Researcher: The target is a liver-type-like fatty acid-binding protein from Diabrotica.

Target sequence: MALSGKYTVIDEDNFQNYLKAVGVNFQYHKYTIEFQQDGDKIKVNEFFGEKSLLFEIIVGKEVEEMSITGSKIKNYAIFFEDVLIVRRSDERTIIYNFKPTGGEIIHLAPNAFGKLIFKKDD

Starting minibinder: MSDEAILRILARNLETFREFSPDAKEDFLRFMRENYPDARTSLEVLQAFADFAEERYGEEFRRR

Co-folded model of the target and the binder:
């Protein structure tokens, strides 16, 4: 199965409270995420207005990435029922569920969770 | 927490959960009973789901 396409956030559910609980100062003007999957490799390109992040996930393998705050973190990802689940070295888990009909991301931490809802770009 | 409540929490918070295979749903419910018998919140259910997925489907990482 291939994760692909470009998606733009259209709604939040508890995401700002999640950010407060994990101590992350993150603001965005427009949050867009683009996926390009080739086998087990998934390139993720996130856009937050003037800033962007590009990182790679290799399913089943640990990969280093740069966080939005500039810290190095490690991630490790699996697929379960076409949902991508990423464990991070900073005790956070990100669940990506992106389909032709839309997308969602659930952010989990030990003390909070929040959700972002996306539409698929044309 | 009942099996029905657990499945409802997942379906509400992970939109496509209803389309997961019956075997995967039953495996998760068993995992909850064995490892999270006292779970009462959406956070706990979602954390358990991530743990379940890692335990059952993360073997490629452990083979590095």
């Amino acid at each position: 199965m291939a994760l692909s396409g470009k998606y733009t956030v259209i709604d939040e559910d508890n995401f700002q409270n999640y950010l407060k609980a994990v101590g992350v100062n993150f603001q965005y003007h427009k949050y867009t995420i683009e996926f390009q999957q080739d086998g087990d490799k998934i390139k993720v390109n996130e856009f937050f207005g003037e800033k962007s992040l590009l990182f790679e996930i290799i399913v089943g393998k640990e990969v280093e990435e740069m966080s939005i705050t500039g810290s190095k973190i490690k991630n490790y990802a699996i697929f379960f029922e076409d949902v991508l689940i990423v464990r991070r070295s900073d005790e956070r888990t990100i669940i990506y569920n992106f389909k032709p009909t839309g997308g969602e991301i659930i952010h989990l931490a030990p003390n909070a969770f929040g959700k972002l809802i996306f539409k698929k770009d044309d | 927490m009942s099996d029905e409540a657990i499945l409802r929490i997942l379906a509400r918070n992970l939109e496509t959960f209803r389309e997961f295979s019956p075997d995967a749903k039953e495996d998760f419910l068993r995992f909850m009973r064995e490892n999270y018998p006292d779970a009462r919140t959406s956070l706990e259910v979602l954390q358990a789901f991530a743990d379940f997925a890692e335990e059952r489907y993360g073997e490629e990482f452990r083979r590095r």

All structures and outcomes here are computed by a structural model, so they are plausible but unconfirmed by measurement.

How does the binder variant F20W/S21H fare?

Modeller: It ranks far lower than the start, which remains the current lead. Binder F20 rests against target F80, E81 and V83, while S21 grazes E81. The variant has no reliable placement on the target. Larger side chains may crowd this loop, but neither mutation can be blamed alone.

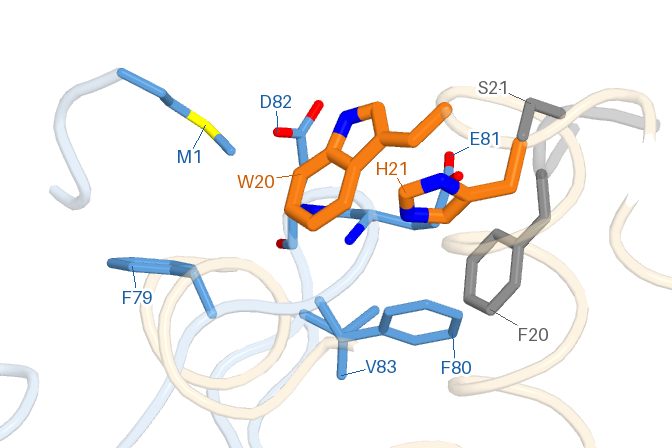
F20W/S21H overlaid on the earlier pose near target F80, E81 and V83, with old side chains gray, new ones orange and target residues blue. Throughout, dashed lines are the polar contacts of just the one model drawn; the description keeps to bonds found in a majority of the models.

Researcher: What about L14R?

Modeller: It is expected to hurt. The leucine, in a binder loop, nestles against target V83, N97 and I106. Arginine gives up that packing and only brushes target E104, apparently a poor trade despite their opposite charges.

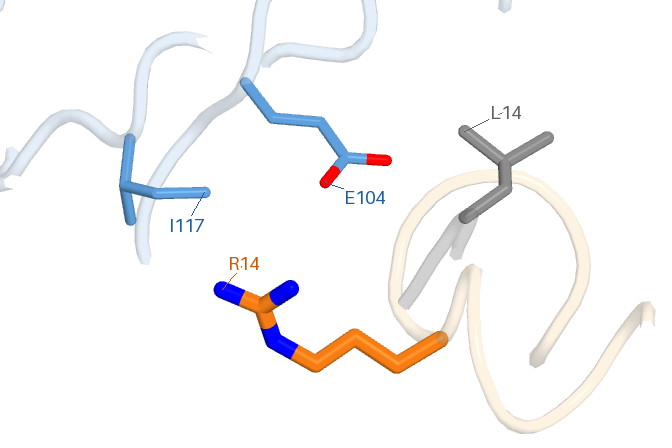
L14R near target E104 and I117, with the old binder overlaid on the new pose.

Researcher: And L43F, in helix 4?

Modeller: The calculation disfavors it. Phenylalanine keeps leucine's contacts with target N111, A112 and F113 and adds A109 and P110. However, binder S42 leaves F113, and binder Q47 loses its hydrogen bond to the P110 backbone. The ring may gain its reach at its neighbors' expense.

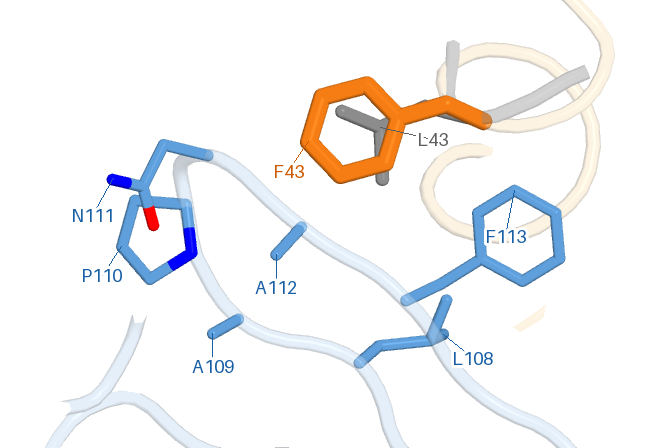
L43F beside the target stretch from L108 to F113.

Researcher: What does F49V/Y57N do in the same helix?

Modeller: It ranks lower. Both original rings lie against target F80, and F49 also meets target I85. Valine holds no lasting contact, asparagine moves to target I78, and binder Q47 again loses its bond to P110. Uncovering the hydrophobic F80 is a likely cost, though each mutation's share is unknown.

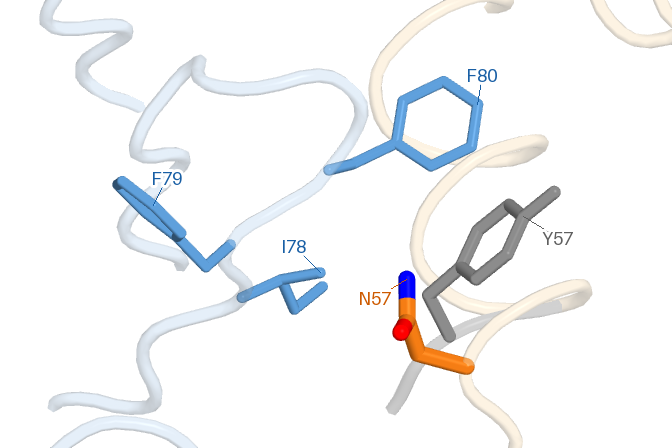
Y57N with target I78, F79 and F80.

Researcher: How about L43Q/A50Q?

Modeller: That pair is predicted to be strongly deleterious. In the current lead, L43 sits against target N111, A112 and F113, and A50 makes a backbone hydrogen bond to target R87. The variant cannot be placed with confidence. Added polarity at 43 or added bulk at 50 could be responsible.

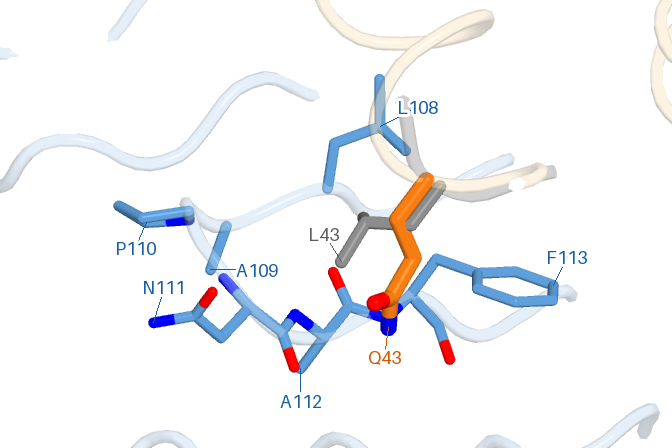
L43Q alongside target residues L108 through F113.

Researcher: What happens with N13Q/G58T?

Modeller: It ranks far lower. Binder N13, in helix 1, has a backbone hydrogen bond to target K115, while the loop residue G58 skims target Y76 and I78. No dependable pose emerges. The longer amide may fit badly, or the loop may need glycine's flexibility.

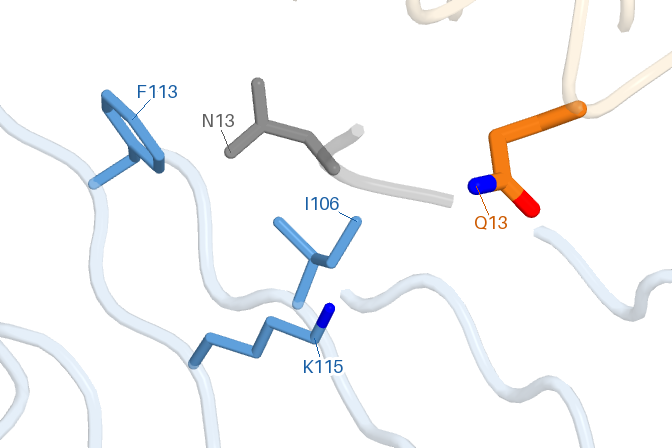
N13Q superimposed on the earlier pose near target I106, F113 and K115.

Researcher: And L14K?

Modeller: Lysine is disfavored. Leucine's packing against target V83, N97 and I106 disappears, and nothing steady replaces it. Together with L14R, this suggests that long, positively charged side chains suit this site poorly.

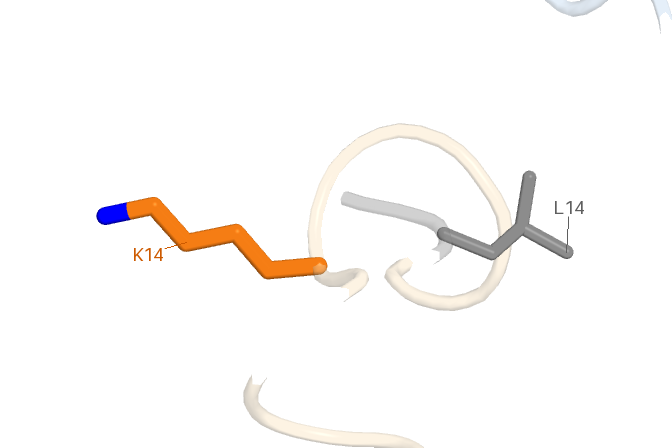
L14K, with the old binder overlaid on the new pose and no target residue near enough to draw.

Researcher: Where does F49R land?

Modeller: Below the current lead. Arginine abandons target F80 and I85 and scarcely reaches V83. The binder shifts, pulling its F20 off target F80 and E81 and breaking its Q47 bond to target P110. A charged group seems a poor substitute for a ring on this nonpolar patch.

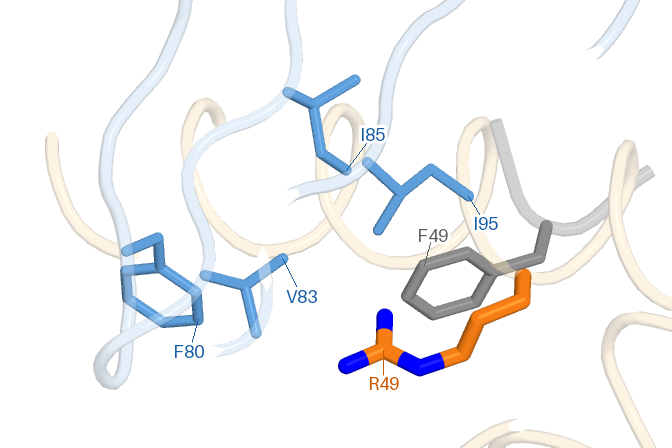
F49R with target F80, V83, I85 and I95.

Researcher: What is the prediction for F20Y/E60W?

Modeller: It is expected to hurt badly. Binder F20 touches target F80, E81 and V83, whereas binder E60 has no regular partner. The variant's pose is uncertain. Tyrosine's hydroxyl may be hard to accommodate, but the tryptophan could also contribute.

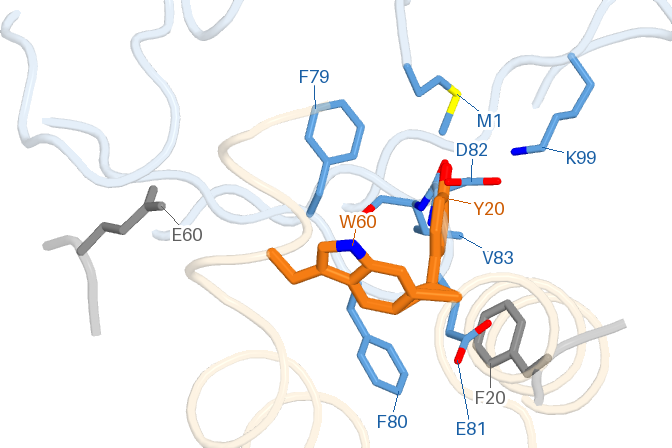
F20Y/E60W on the earlier pose, with target residues including F80, E81, V83 and K99.

Researcher: And E59P, in the loop after helix 4?

Modeller: It is expected to help, and becomes the current lead. Glutamate has no persistent contact, but proline settles against target G60 and Y76. Binder N13 and E54 also gain packing on target F113 and I78, respectively, while binder A53 leaves F80. Proline's ring offers a compact nonpolar surface and may also stiffen the loop.

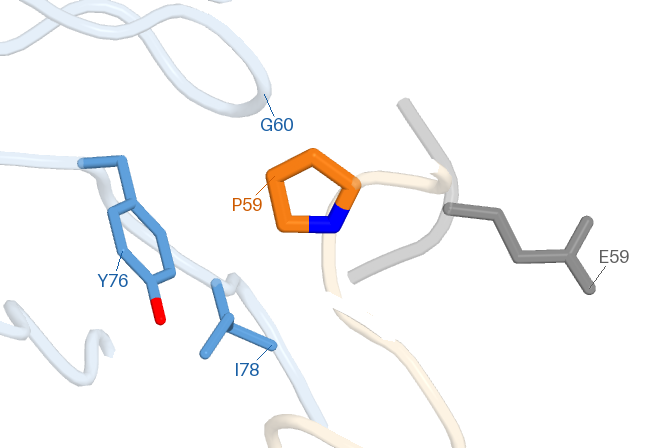
E59P beside target G60, Y76 and I78.

Researcher: With P59 carried forward, what does F20K do?

Modeller: The calculation strongly disfavors it. Without the ring that covers target F80, E81 and V83, the binder finds no convincing pose. This single mutation isolates position 20, and suggests that a flexible, charged chain cannot replace phenylalanine's packing.

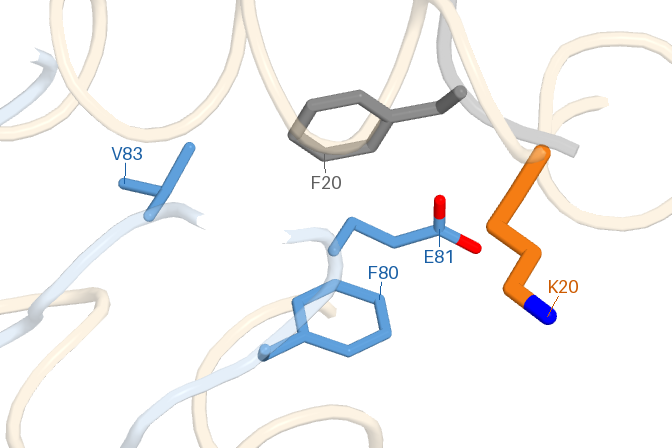
F20K laid over the earlier pose at target F80, E81 and V83.

Researcher: How does D51Y compare?

Modeller: It ranks lower. The aspartate, on helix 4, forms a salt bridge with target R87. Tyrosine leans against that arginine but carries no negative charge, so the lost pairing probably explains the drop.

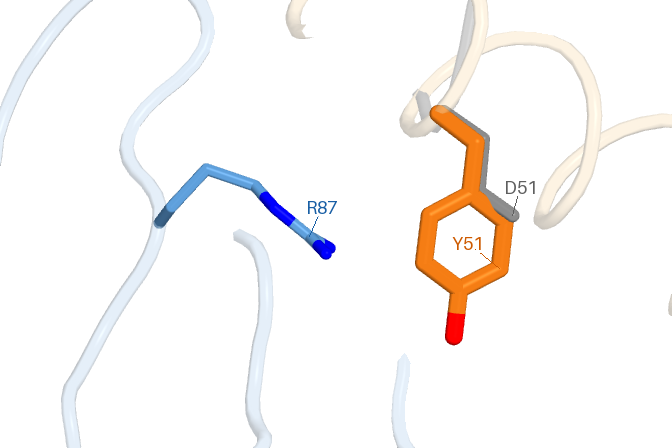
D51Y next to target R87.

Researcher: What about F61R?

Modeller: It is predicted to be neutral and is not kept. In the current lead, this loop phenylalanine only grazes target G60 and E62. Arginine lies against target Y76 instead, an exchange that appears to matter little.

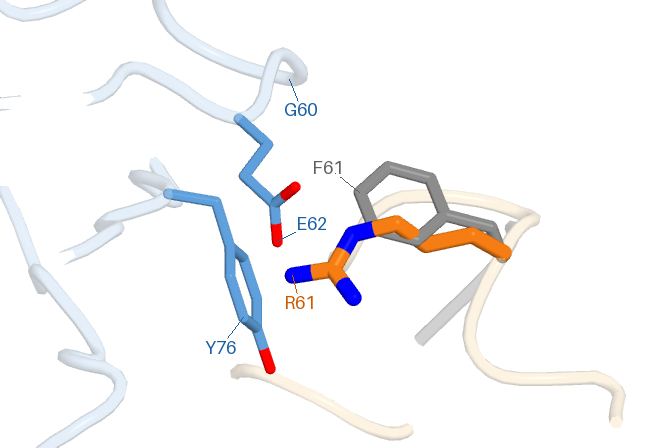
F61R with target G60, E62 and Y76.

Researcher: And N13V?

Modeller: It ranks far lower. Besides its backbone hydrogen bond to target K115, the asparagine now touches target F113. Valine leaves the binder without a trustworthy placement. Its branched, nonpolar side chain may disturb the end of helix 1, and a need for asparagine's particular shape would also fit N13Q/G58T.

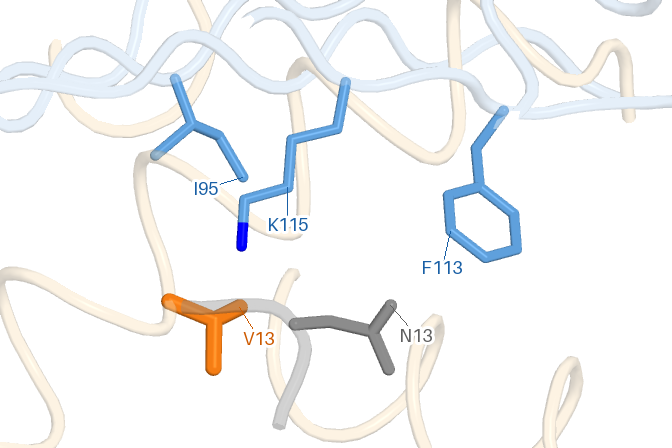
N13V overlaid on the earlier pose near target I95, F113 and K115.

Researcher: What comes of S21N?

Modeller: It is predicted to be highly deleterious. In the current lead, this loop serine hydrogen-bonds to target E81 through both backbone and side chain. Asparagine keeps neither bond, and the pose moves: binder A24 leaves target F80 and E81, and binder N13 leaves F113. The site seems to need a small hydroxyl side chain, consistent with F20W/S21H.

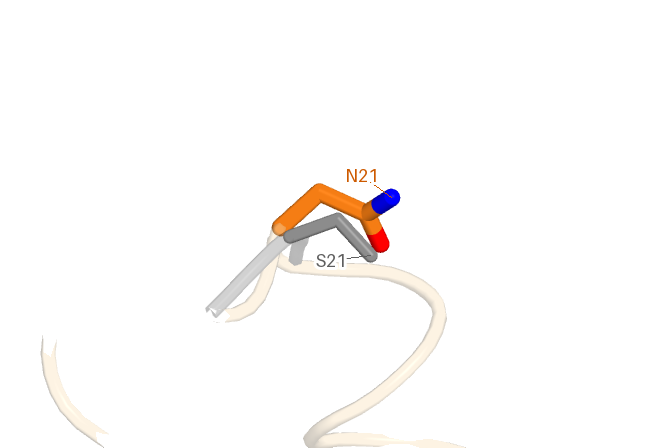
S21N, with the old binder superimposed on the new pose and no target residue in drawing range.

Researcher: How does T16S/S42D fare?

Modeller: It is favored and becomes the current lead. In helix 2, serine keeps threonine's hydrogen bond to target N97 but not its packing there. In helix 4, aspartate touches target F113 as serine does. Binder F61 gains contact with target E62, while binder N13 and E54 lose their packing on F113 and I78. These contacts do not explain the gain, and neither mutation can take sole credit.

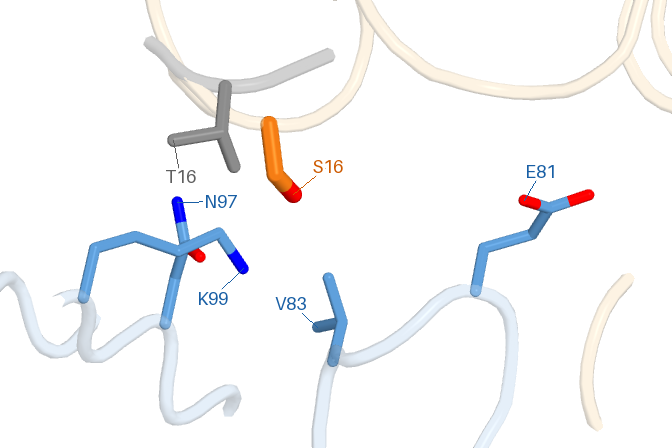
T16S among target E81, V83, N97 and K99.

Researcher: On that background, what about L14S/L43V?

Modeller: It ranks about level, so the current lead stays. Serine gives up target V83 and I106 but still touches N97, and hydrogen-bonds to N97 and E104. Valine retains only target F113. Nearby contacts rearrange: binder F17 meets target V83, for example, while binder E15 loses its backbone bond to E104. New polar bonds may offset lost packing, so position 14 apparently need not be hydrophobic.

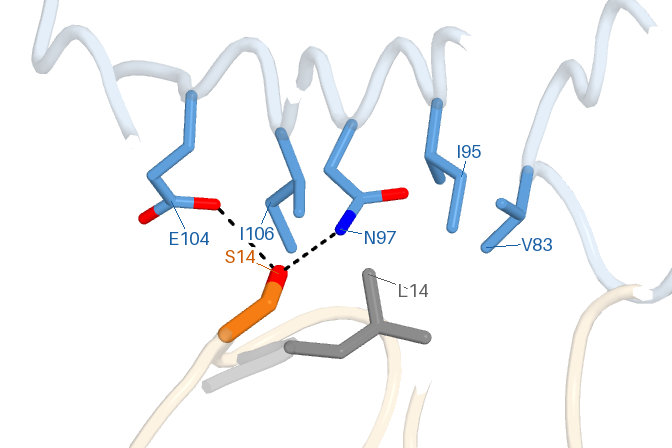
L14S with target V83, I95, N97, E104 and I106.

Researcher: And D23E, in helix 3?

Modeller: It is expected to make little difference and is not carried forward. Neither acid engages the target steadily, and the charge is unchanged.

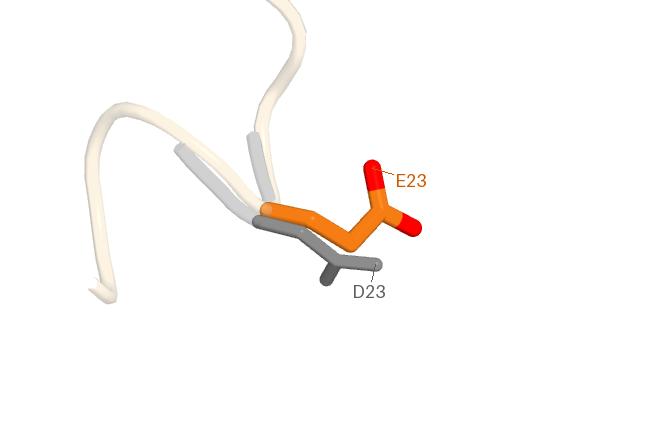
D23E, with no target residue close enough to show.

Researcher: What does L10M do in helix 1?

Modeller: It is predicted to be beneficial and becomes the current lead. Neither leucine nor methionine holds a target contact, so the interface offers no direct explanation. An effect on the binder's own packing is possible.

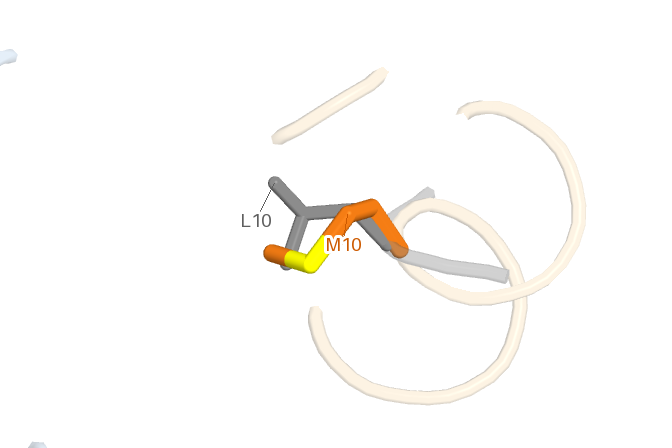
L10M, with no target residue within drawing distance.

Researcher: Which design ranks highest overall?

Modeller: The one carrying L10M/T16S/S42D/E59P, which ranks far above the start and has a confidently predicted interface.

Its sequence: MSDEAILRIMARNLESFREFSPDAKEDFLRFMRENYPDARTDLEVLQAFADFAEERYGPEFRRR

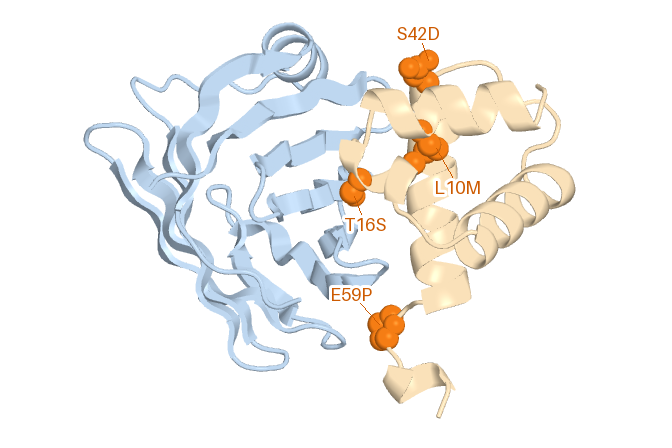
The final complex, with the target pale blue, the binder pale orange and side chains that differ from the start as orange spheres.

Researcher: What does this target want from a binder?

Modeller: The predictions favor phenylalanines at binder positions 20 and 49, covering the target patch of F80, V83 and I85, with binder F52 and Y57 also meeting F80. They favor specific polar residues too: serine at 21 for target E81, asparagine at 13 beside target F113 and K115, and aspartate at 51 for target R87.

A modest aliphatic side chain suits position 43, near target F113, probably leaving binder Q47 room to bond to the target backbone. Leucine suits 14, although serine is tolerated alongside L43V. Proline is preferred at 59, against target G60 and Y76. Binder M10 and the S16/D42 pair are favored for less clear reasons.

The calculation argues against long positive side chains at 14, 20 or 49, an aromatic replacement at 43 or 51, and even small changes to binder N13 or S21.